# Minibinder variants against a Ureaplasma O-methyltransferase

Target, an O-methyltransferase from Ureaplasma: MQDKLIQIRTLRALCVQDKIPLMREQTIDYIIEQMNLHGHQFCLEIGTAYGYSALNIKTFVPTLKTLITLEKDLKRIQIAENFLANEPNFTLVHTDCFHYQPDQLFDVIILDGPKGKQIELFNKYIHFLKPQGQMFIDNLFLNTLRQRKELSKNQVKLLAKVDAFVDYLKNIADYQFTILNIDDGLGIITKK

Starting binder: METILNPYQEMLAALFRDGDYGRFRRIFRTVSRIFSRREFRRLIRRLAKNSDRELLRRVIRER

Structure prediction before any mutation:
Amino acid sequence: MQDKLIQIRTLRALCVQDKIPLMREQTIDYIIEQMNLHGHQFCLEIGTAYGYSALNIKTFVPTLKTLITLEKDLKRIQIAENFLANEPNFTLVHTDCFHYQPDQLFDVIILDGPKGKQIELFNKYIHFLKPQGQMFIDNLFLNTLRQRKELSKNQVKLLAKVDAFVDYLKNIADYQFTILNIDDGLGIITKK
Amino acid sequence: METILNPYQEMLAALFRDGDYGRFRRIFRTVSRIFSRREFRRLIRRLAKNSDRELLRRVIRER
Repeated sequence: MQDKLIQIRTLRALCVQDKIPLMREQTIDYIIEQMNLHGHQFCLEIGTAYGYSALNIKTFVPTLKTLITLEKDLKRIQIAENFLANEPNFTLVHTDCFHYQPDQLFDVIILDGPKGKQIELFNKYIHFLKPQGQMFIDNLFLNTLRQRKELSKNQVKLLAKVDAFVDYLKNIADYQFTILNIDDGLGIITKK
Repeated sequence: METILNPYQEMLAALFRDGDYGRFRRIFRTVSRIFSRREFRRLIRRLAKNSDRELLRRVIRER
């Protein structure tokens, strides 16, 4: 039997070493809290990276029956397979998230795909959220970036796209949207 | 799922053993709501057996 905590820490260290984006621990633990509080069983993650968040959720959510996670980058998939391939009820899909077609609904959708295309991803995947489900979207504040003395043209454009996405979410009629001040802003969307 | 408590009890005990009290507290708060009263006591008894009872009480109460 392998110590899951050792695997989680090894994977985190590898993400830091390789400079792979990883979800902050407080954000992951909030999602775990919501899943345990509501008895969520079916989770879809858009953006596996090395699988750090997926491994944590699988480890700390006893009610979990399905975790599907999507990743486009072949190198990242190969690393994630080393940590996740033997996990029961877990599916790692090498795919473009814009072309993936879910065949089920989910209690939880973690939308951590490309920042420049968040509206398109939201509109695609919100239709696969169960009535009592929650969609989580990380990094909606970007406060550290906003407070820099100088921003590149690409950084200004990124901030504008995230701001447009937040504004879009504030104006949707069929869903409730909130942003929690956890790490760099955790968006939560629920179906009415 | 008659055996699910052992893996999660081991993970929580490992977090506490390693001094990761912040993460322990966050996970413990939510997972303990799922446990039956007997399961909760078994977890507490195991933690207290391997740890300082005063420290355990402080970590569980602190938010």

All structures and outcomes below are a model's predictions and have not been checked by experiment.

## L15I

L15I scored far below the starting design. In the binder's first helix, L15 had rested against target L5 and F60, but with isoleucine the model could not place the binder reliably. Isoleucine is equally hydrophobic but branches nearer the backbone, so this patch probably selects for shape as well.

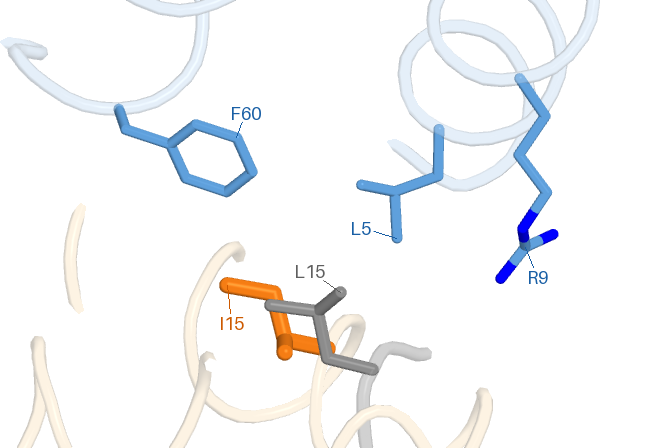
L15I near target L5, R9 and F60, with the old side chain gray, the new one orange and target residues blue. Each close-up shows one of several predicted models, with close polar atoms joined by dashes; the text goes by what most predictions agree on, which may be fewer bonds.

## L15H

L15H was predicted to diminish binding sharply. No dependable pose emerged. A flat, polar imidazole is likely a poor substitute for leucine against the nonpolar target L5 and F60.

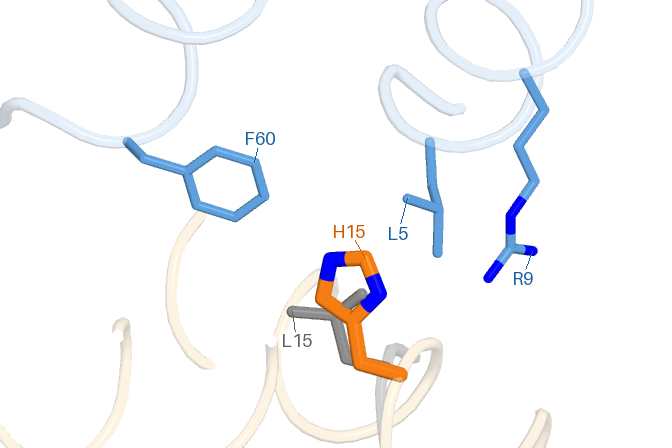
L15H, overlaid on the earlier design's pose, near target L5, R9 and F60.

## R33F

Predicted affinity was essentially unchanged by R33F. In the second helix, phenylalanine leaned on target L37 just as arginine had. That contact apparently needed only a hydrocarbon surface, which either side chain could offer.

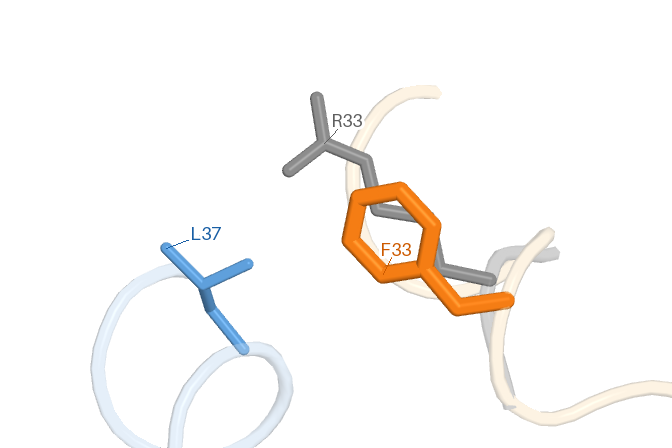
R33F beside target L37.

## M11S + T30K

M11S + T30K underperformed the current lead by a wide margin in silico, leaving the pose uncertain. Binder M11 had lain against target K4, L5, T59 and F60, and binder T30 against target E33. Serine gave up most of methionine's nonpolar surface, a plausible cost, though the lysine may also have contributed.

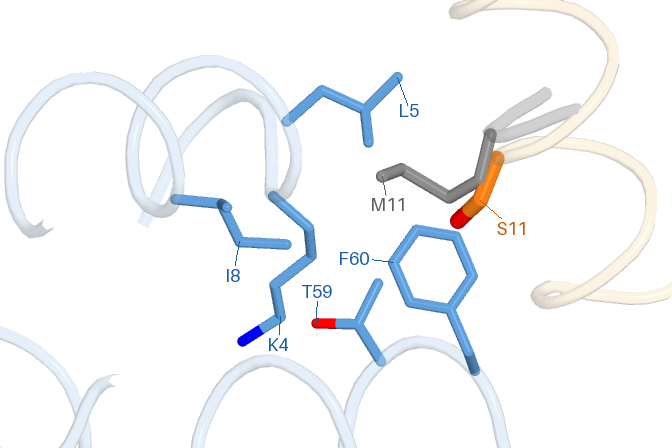
M11S near target K4, L5, I8, T59 and F60.

## R23Y

Predicted affinity decreased with R23Y, and the binder had no well-defined placement. From the second helix, R23 had formed salt bridges with target E25 and D29, hydrogen-bonded to N56 and touched F60. Tyrosine could offer a ring to F60 but no positive charge to the acidic pair, which probably explains the loss.

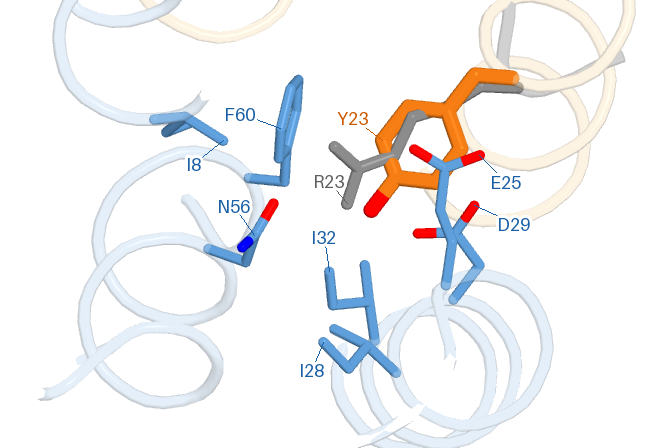
R23Y, overlaid on the earlier design's pose, near target E25, D29, N56 and F60.

## A14N + T30I

A14N + T30I scored well below the current lead, with no trustworthy pose. Binder A14 had only grazed target L5, while binder T30 had met target E33. The edits put a polar amide near a leucine and a hydrocarbon near a carboxylate, and either could have been unfavorable.

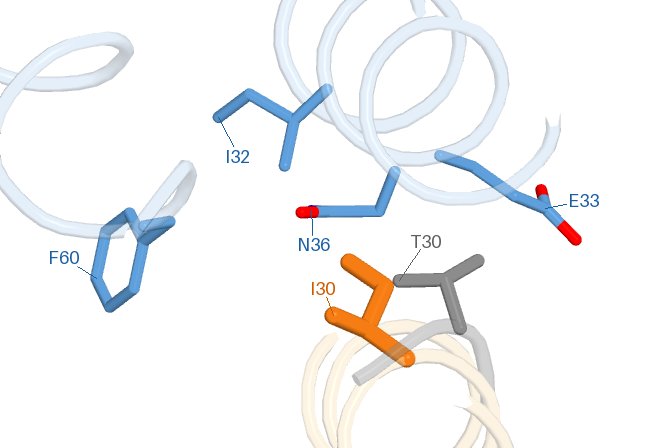
T30I near target I32, E33, N36 and F60.

## Y8W + R23Q

Y8W + R23Q was predicted to diminish binding greatly, and the model did not settle on a pose. In the first helix, Y8 had sat against target F60 and P62, where tryptophan may have been too bulky. Glutamine at binder position 23 could still hydrogen-bond but lacked the charge to pair with target E25 and D29. The two effects could not be separated.

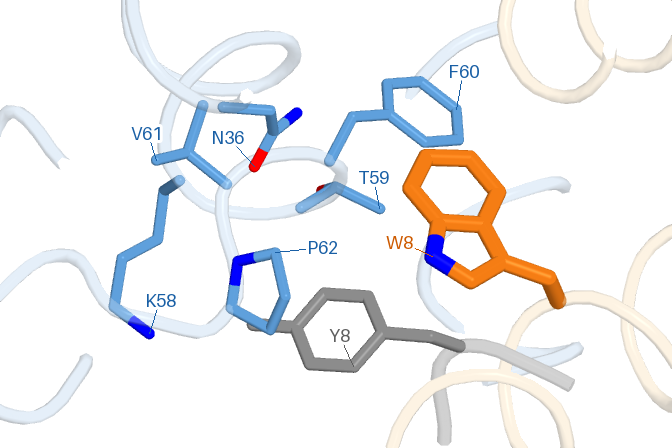
Y8W near target N36, T59, F60 and P62.

## M11N + R23W

With M11N + R23W, predicted affinity fell steeply and the docking became unreliable. Asparagine put a short polar group where binder M11 had covered target L5 and F60, while tryptophan removed the charge facing target E25 and D29. Both changes plausibly hurt.

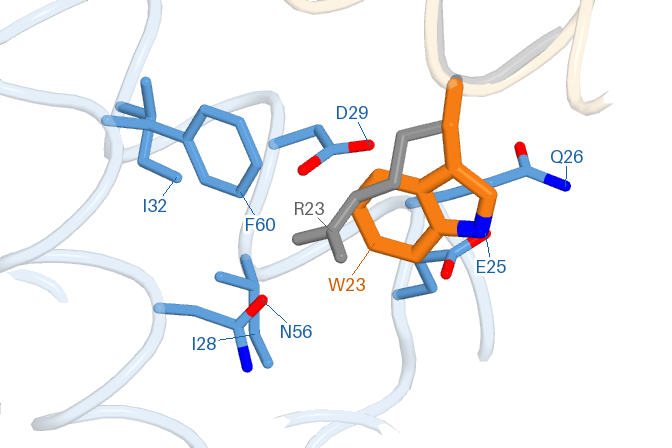
R23W, overlaid on the earlier design's pose, near target E25, D29, N56 and F60.

## Y8A + R17W

Y8A + R17W scored far below the current lead and gave no clear binding geometry. Alanine removed the ring that had met target F60 and P62, whereas binder R17 had made no lasting target contact. The missing ring was the more obvious suspect, but neither edit was tried alone.

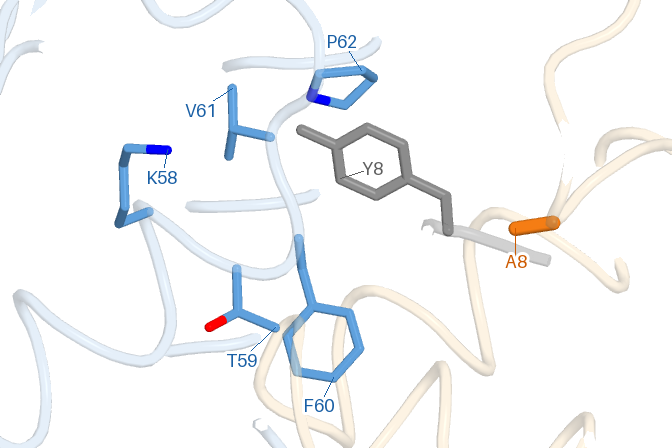
Y8A, overlaid on the earlier design's pose, near target T59, F60 and P62.

## R23W + T30H

R23W + T30H underperformed in silico, again without a dependable pose. The binder lost the arginine that had paired with target E25 and D29, and gained a larger side chain where it had touched target E33. The result was consistent with a need for charge at position 23, though histidine's share was unknown.

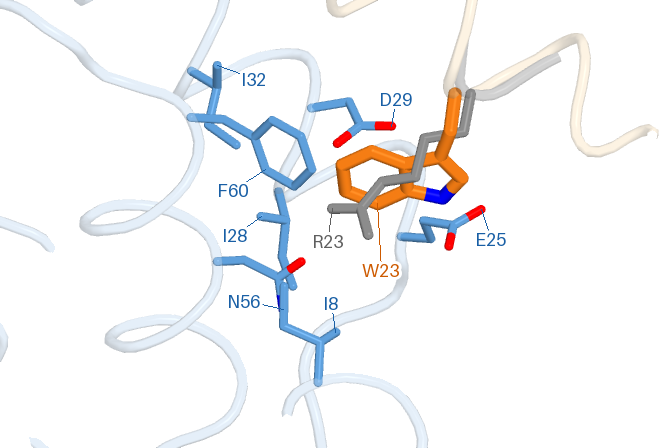
R23W, overlaid on the earlier design's pose, near target E25, I28, D29, N56 and F60.

## A14Y + T30N

Predicted affinity decreased markedly with A14Y + T30N, and the binder's position was unresolved. Tyrosine may have crowded the spot where binder A14 had brushed target L5. Asparagine, facing target E33, favors helices only weakly. Every T30 edit had come with a partner, so that position's own tolerance remained unclear.

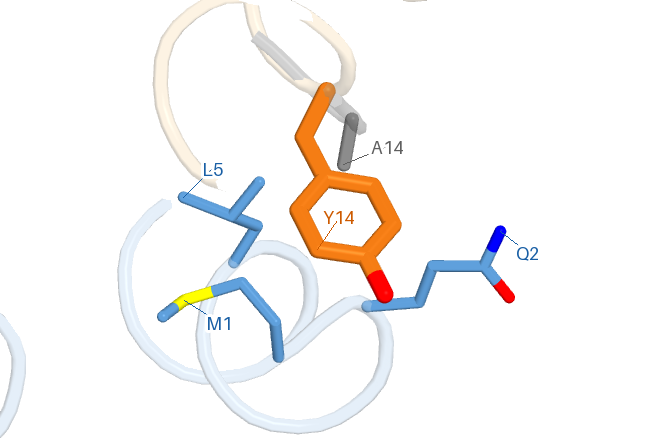
A14Y near target M1, Q2 and L5.

## M11I

M11I scored far above the starting design and became the current lead. Methionine had contacted target K4, L5, T59 and F60. Isoleucine kept F60 and met M1 and P62 instead as the pose shifted. Binder P7 now reached target P62, binder A14 reached target M1, and binder Y8 traded target F60 for N36. Binder R23 lost its contact and salt bridge with target E25.

A compact, less flexible hydrophobic side chain probably let the first helix seat more snugly, enough to outweigh that loss. The serine and asparagine tried here earlier offered no comparable nonpolar surface.

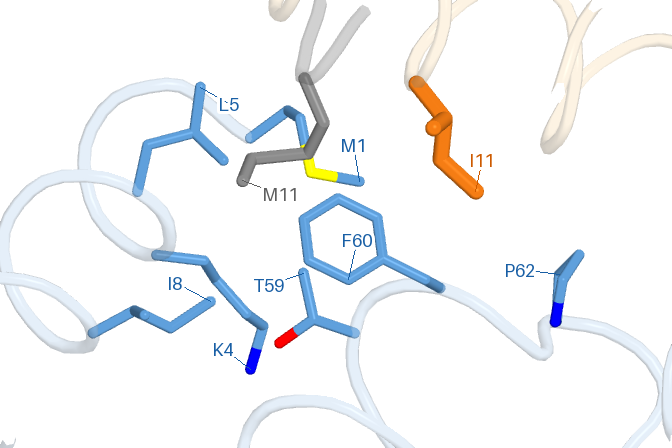
M11I among target M1, K4, L5, T59, F60 and P62.

## P7A + D20Q

P7A + D20Q was predicted to boost binding, and both edits were carried forward into the current lead. Alanine kept proline's contact with target P62. In the binder's loop, D20 had lacked any steady contact, while Q20 lightly touched target L5 and R9. Binder R23 regained its salt bridge with target E25, and binder D18 gained a hydrogen bond to target Q2. Binder R26 switched its salt bridge from target D29 to E33.

Alanine may have steadied the first helix. Glutamine removed a negative charge that had lain near target E25 in the starting pose, perhaps helping binder R23 to pair there. Neither edit could be credited individually.

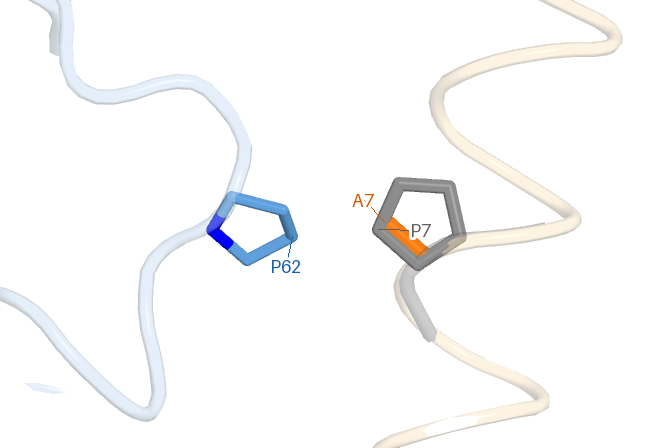
P7A beside target P62.

## R26K

R26K scored level with the current lead and was not kept. Arginine had lain against target D29 while forming a salt bridge with E33. Lysine both touched D29 and paired with it, suggesting that either cation suited this acidic stretch. The hydrogen bond from binder D18 to target Q2 disappeared without evident cost.

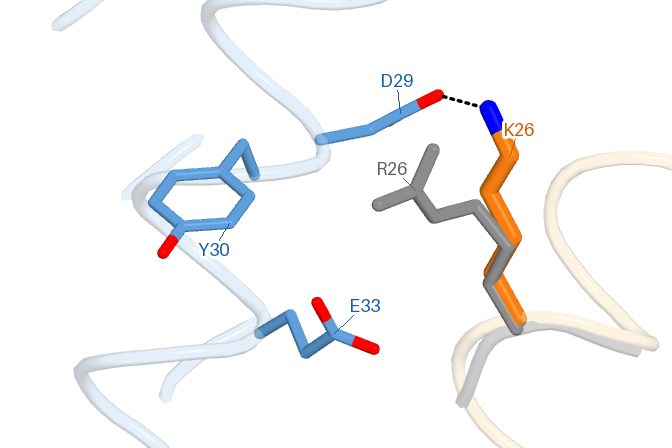
R26K near target D29, Y30 and E33.

## R17I + A48G

R17I + A48G underperformed the current lead in silico. Isoleucine skimmed target Q2 as arginine had, and position 48, in the binder's third helix, stayed clear of the target. The bond between binder D18 and target Q2 was lost, but R26K had tolerated that, so the contacts did not explain the drop. Glycine may have loosened the helix, or isoleucine may have suited an exposed position poorly.

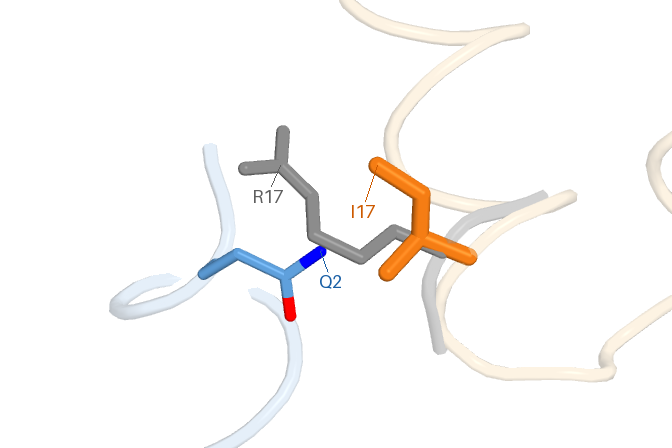
R17I beside target Q2.

## L15M

L15M decreased predicted affinity substantially. Methionine kept leucine's contact with target F60 but lost L5, and a new contact between binder R23 and target D29 did not compensate. Together with isoleucine and histidine, this suggested that leucine's particular shape was needed to fit against L5 and F60 at once.

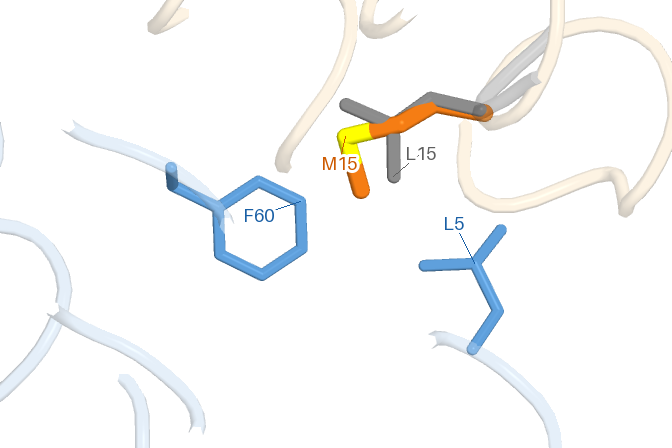
L15M beside target L5 and F60.

## F35L

F35L made no appreciable difference to predicted binding and was not adopted. Neither side chain at this binder loop position engaged the target steadily. The hydrogen bond between binder D18 and target Q2 again proved dispensable.

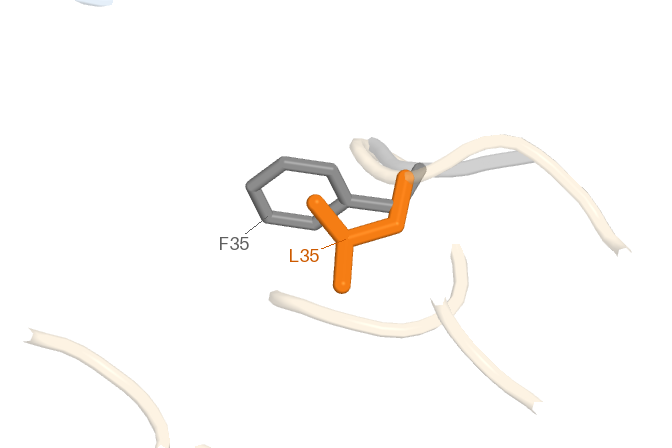
F35L, with no target residue close enough to draw.

## K49E

K49E performed about as well as the current lead in silico, and the lead was retained. Neither lysine nor glutamate at this third-helix position had a lasting target contact, which probably explains why reversing the charge mattered so little.

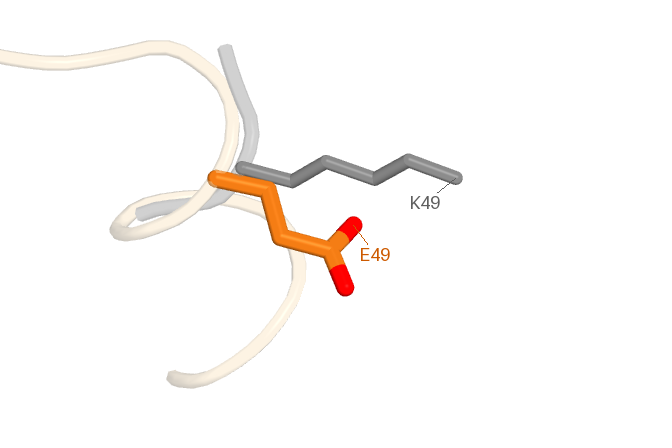
K49E, with no target residue near enough to show.

## Final design

The best design carried P7A + M11I + D20Q. It scored far above the start, and its interface was modelled with confidence.

Final binder: METILNAYQEILAALFRDGQYGRFRRIFRTVSRIFSRREFRRLIRRLAKNSDRELLRRVIRER

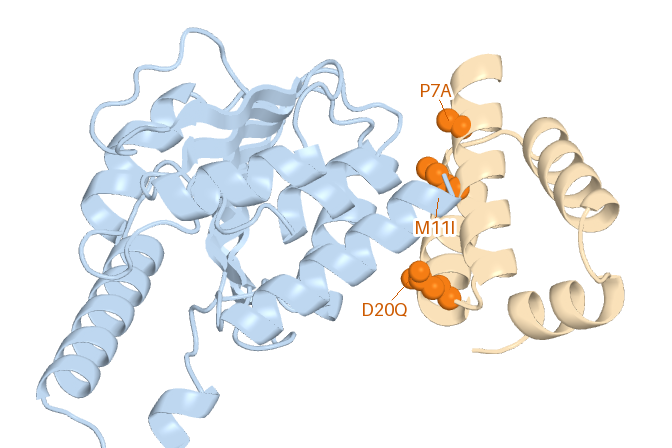
The final complex, with the target pale blue, the binder pale orange and side chains that differ from the start as orange spheres.

## What this target wants

The predictions favored closely fitted hydrophobic side chains around target F60. These were binder I11, which also met target M1 and P62, and binder L15, which also met target L5, with binder I27 alongside. Isoleucine at position 11 gave the one large gain, while every replacement of L15 was very costly. Binder Y8 lay against target P62 and hydrogen-bonded to target N36, and small alanines at positions 7 and 14 met target P62 and M1.

Around that core, the model favored complementary charges: binder R23 for target E25 and D29, arginine or lysine at position 26 for target D29 or E33, and binder D18 opposite target R9, a pairing never tested by an edit. Neutral Q20 was favored in combination with A7. Positions 33, 35 and 49 tolerated the substitutions tried.

The predictions argued most directly against replacing L15 or removing the charge at position 23. On weaker evidence from paired edits, they also discouraged polar residues at 11, glycine in the third helix, and changes to Y8, A14, R17 or T30.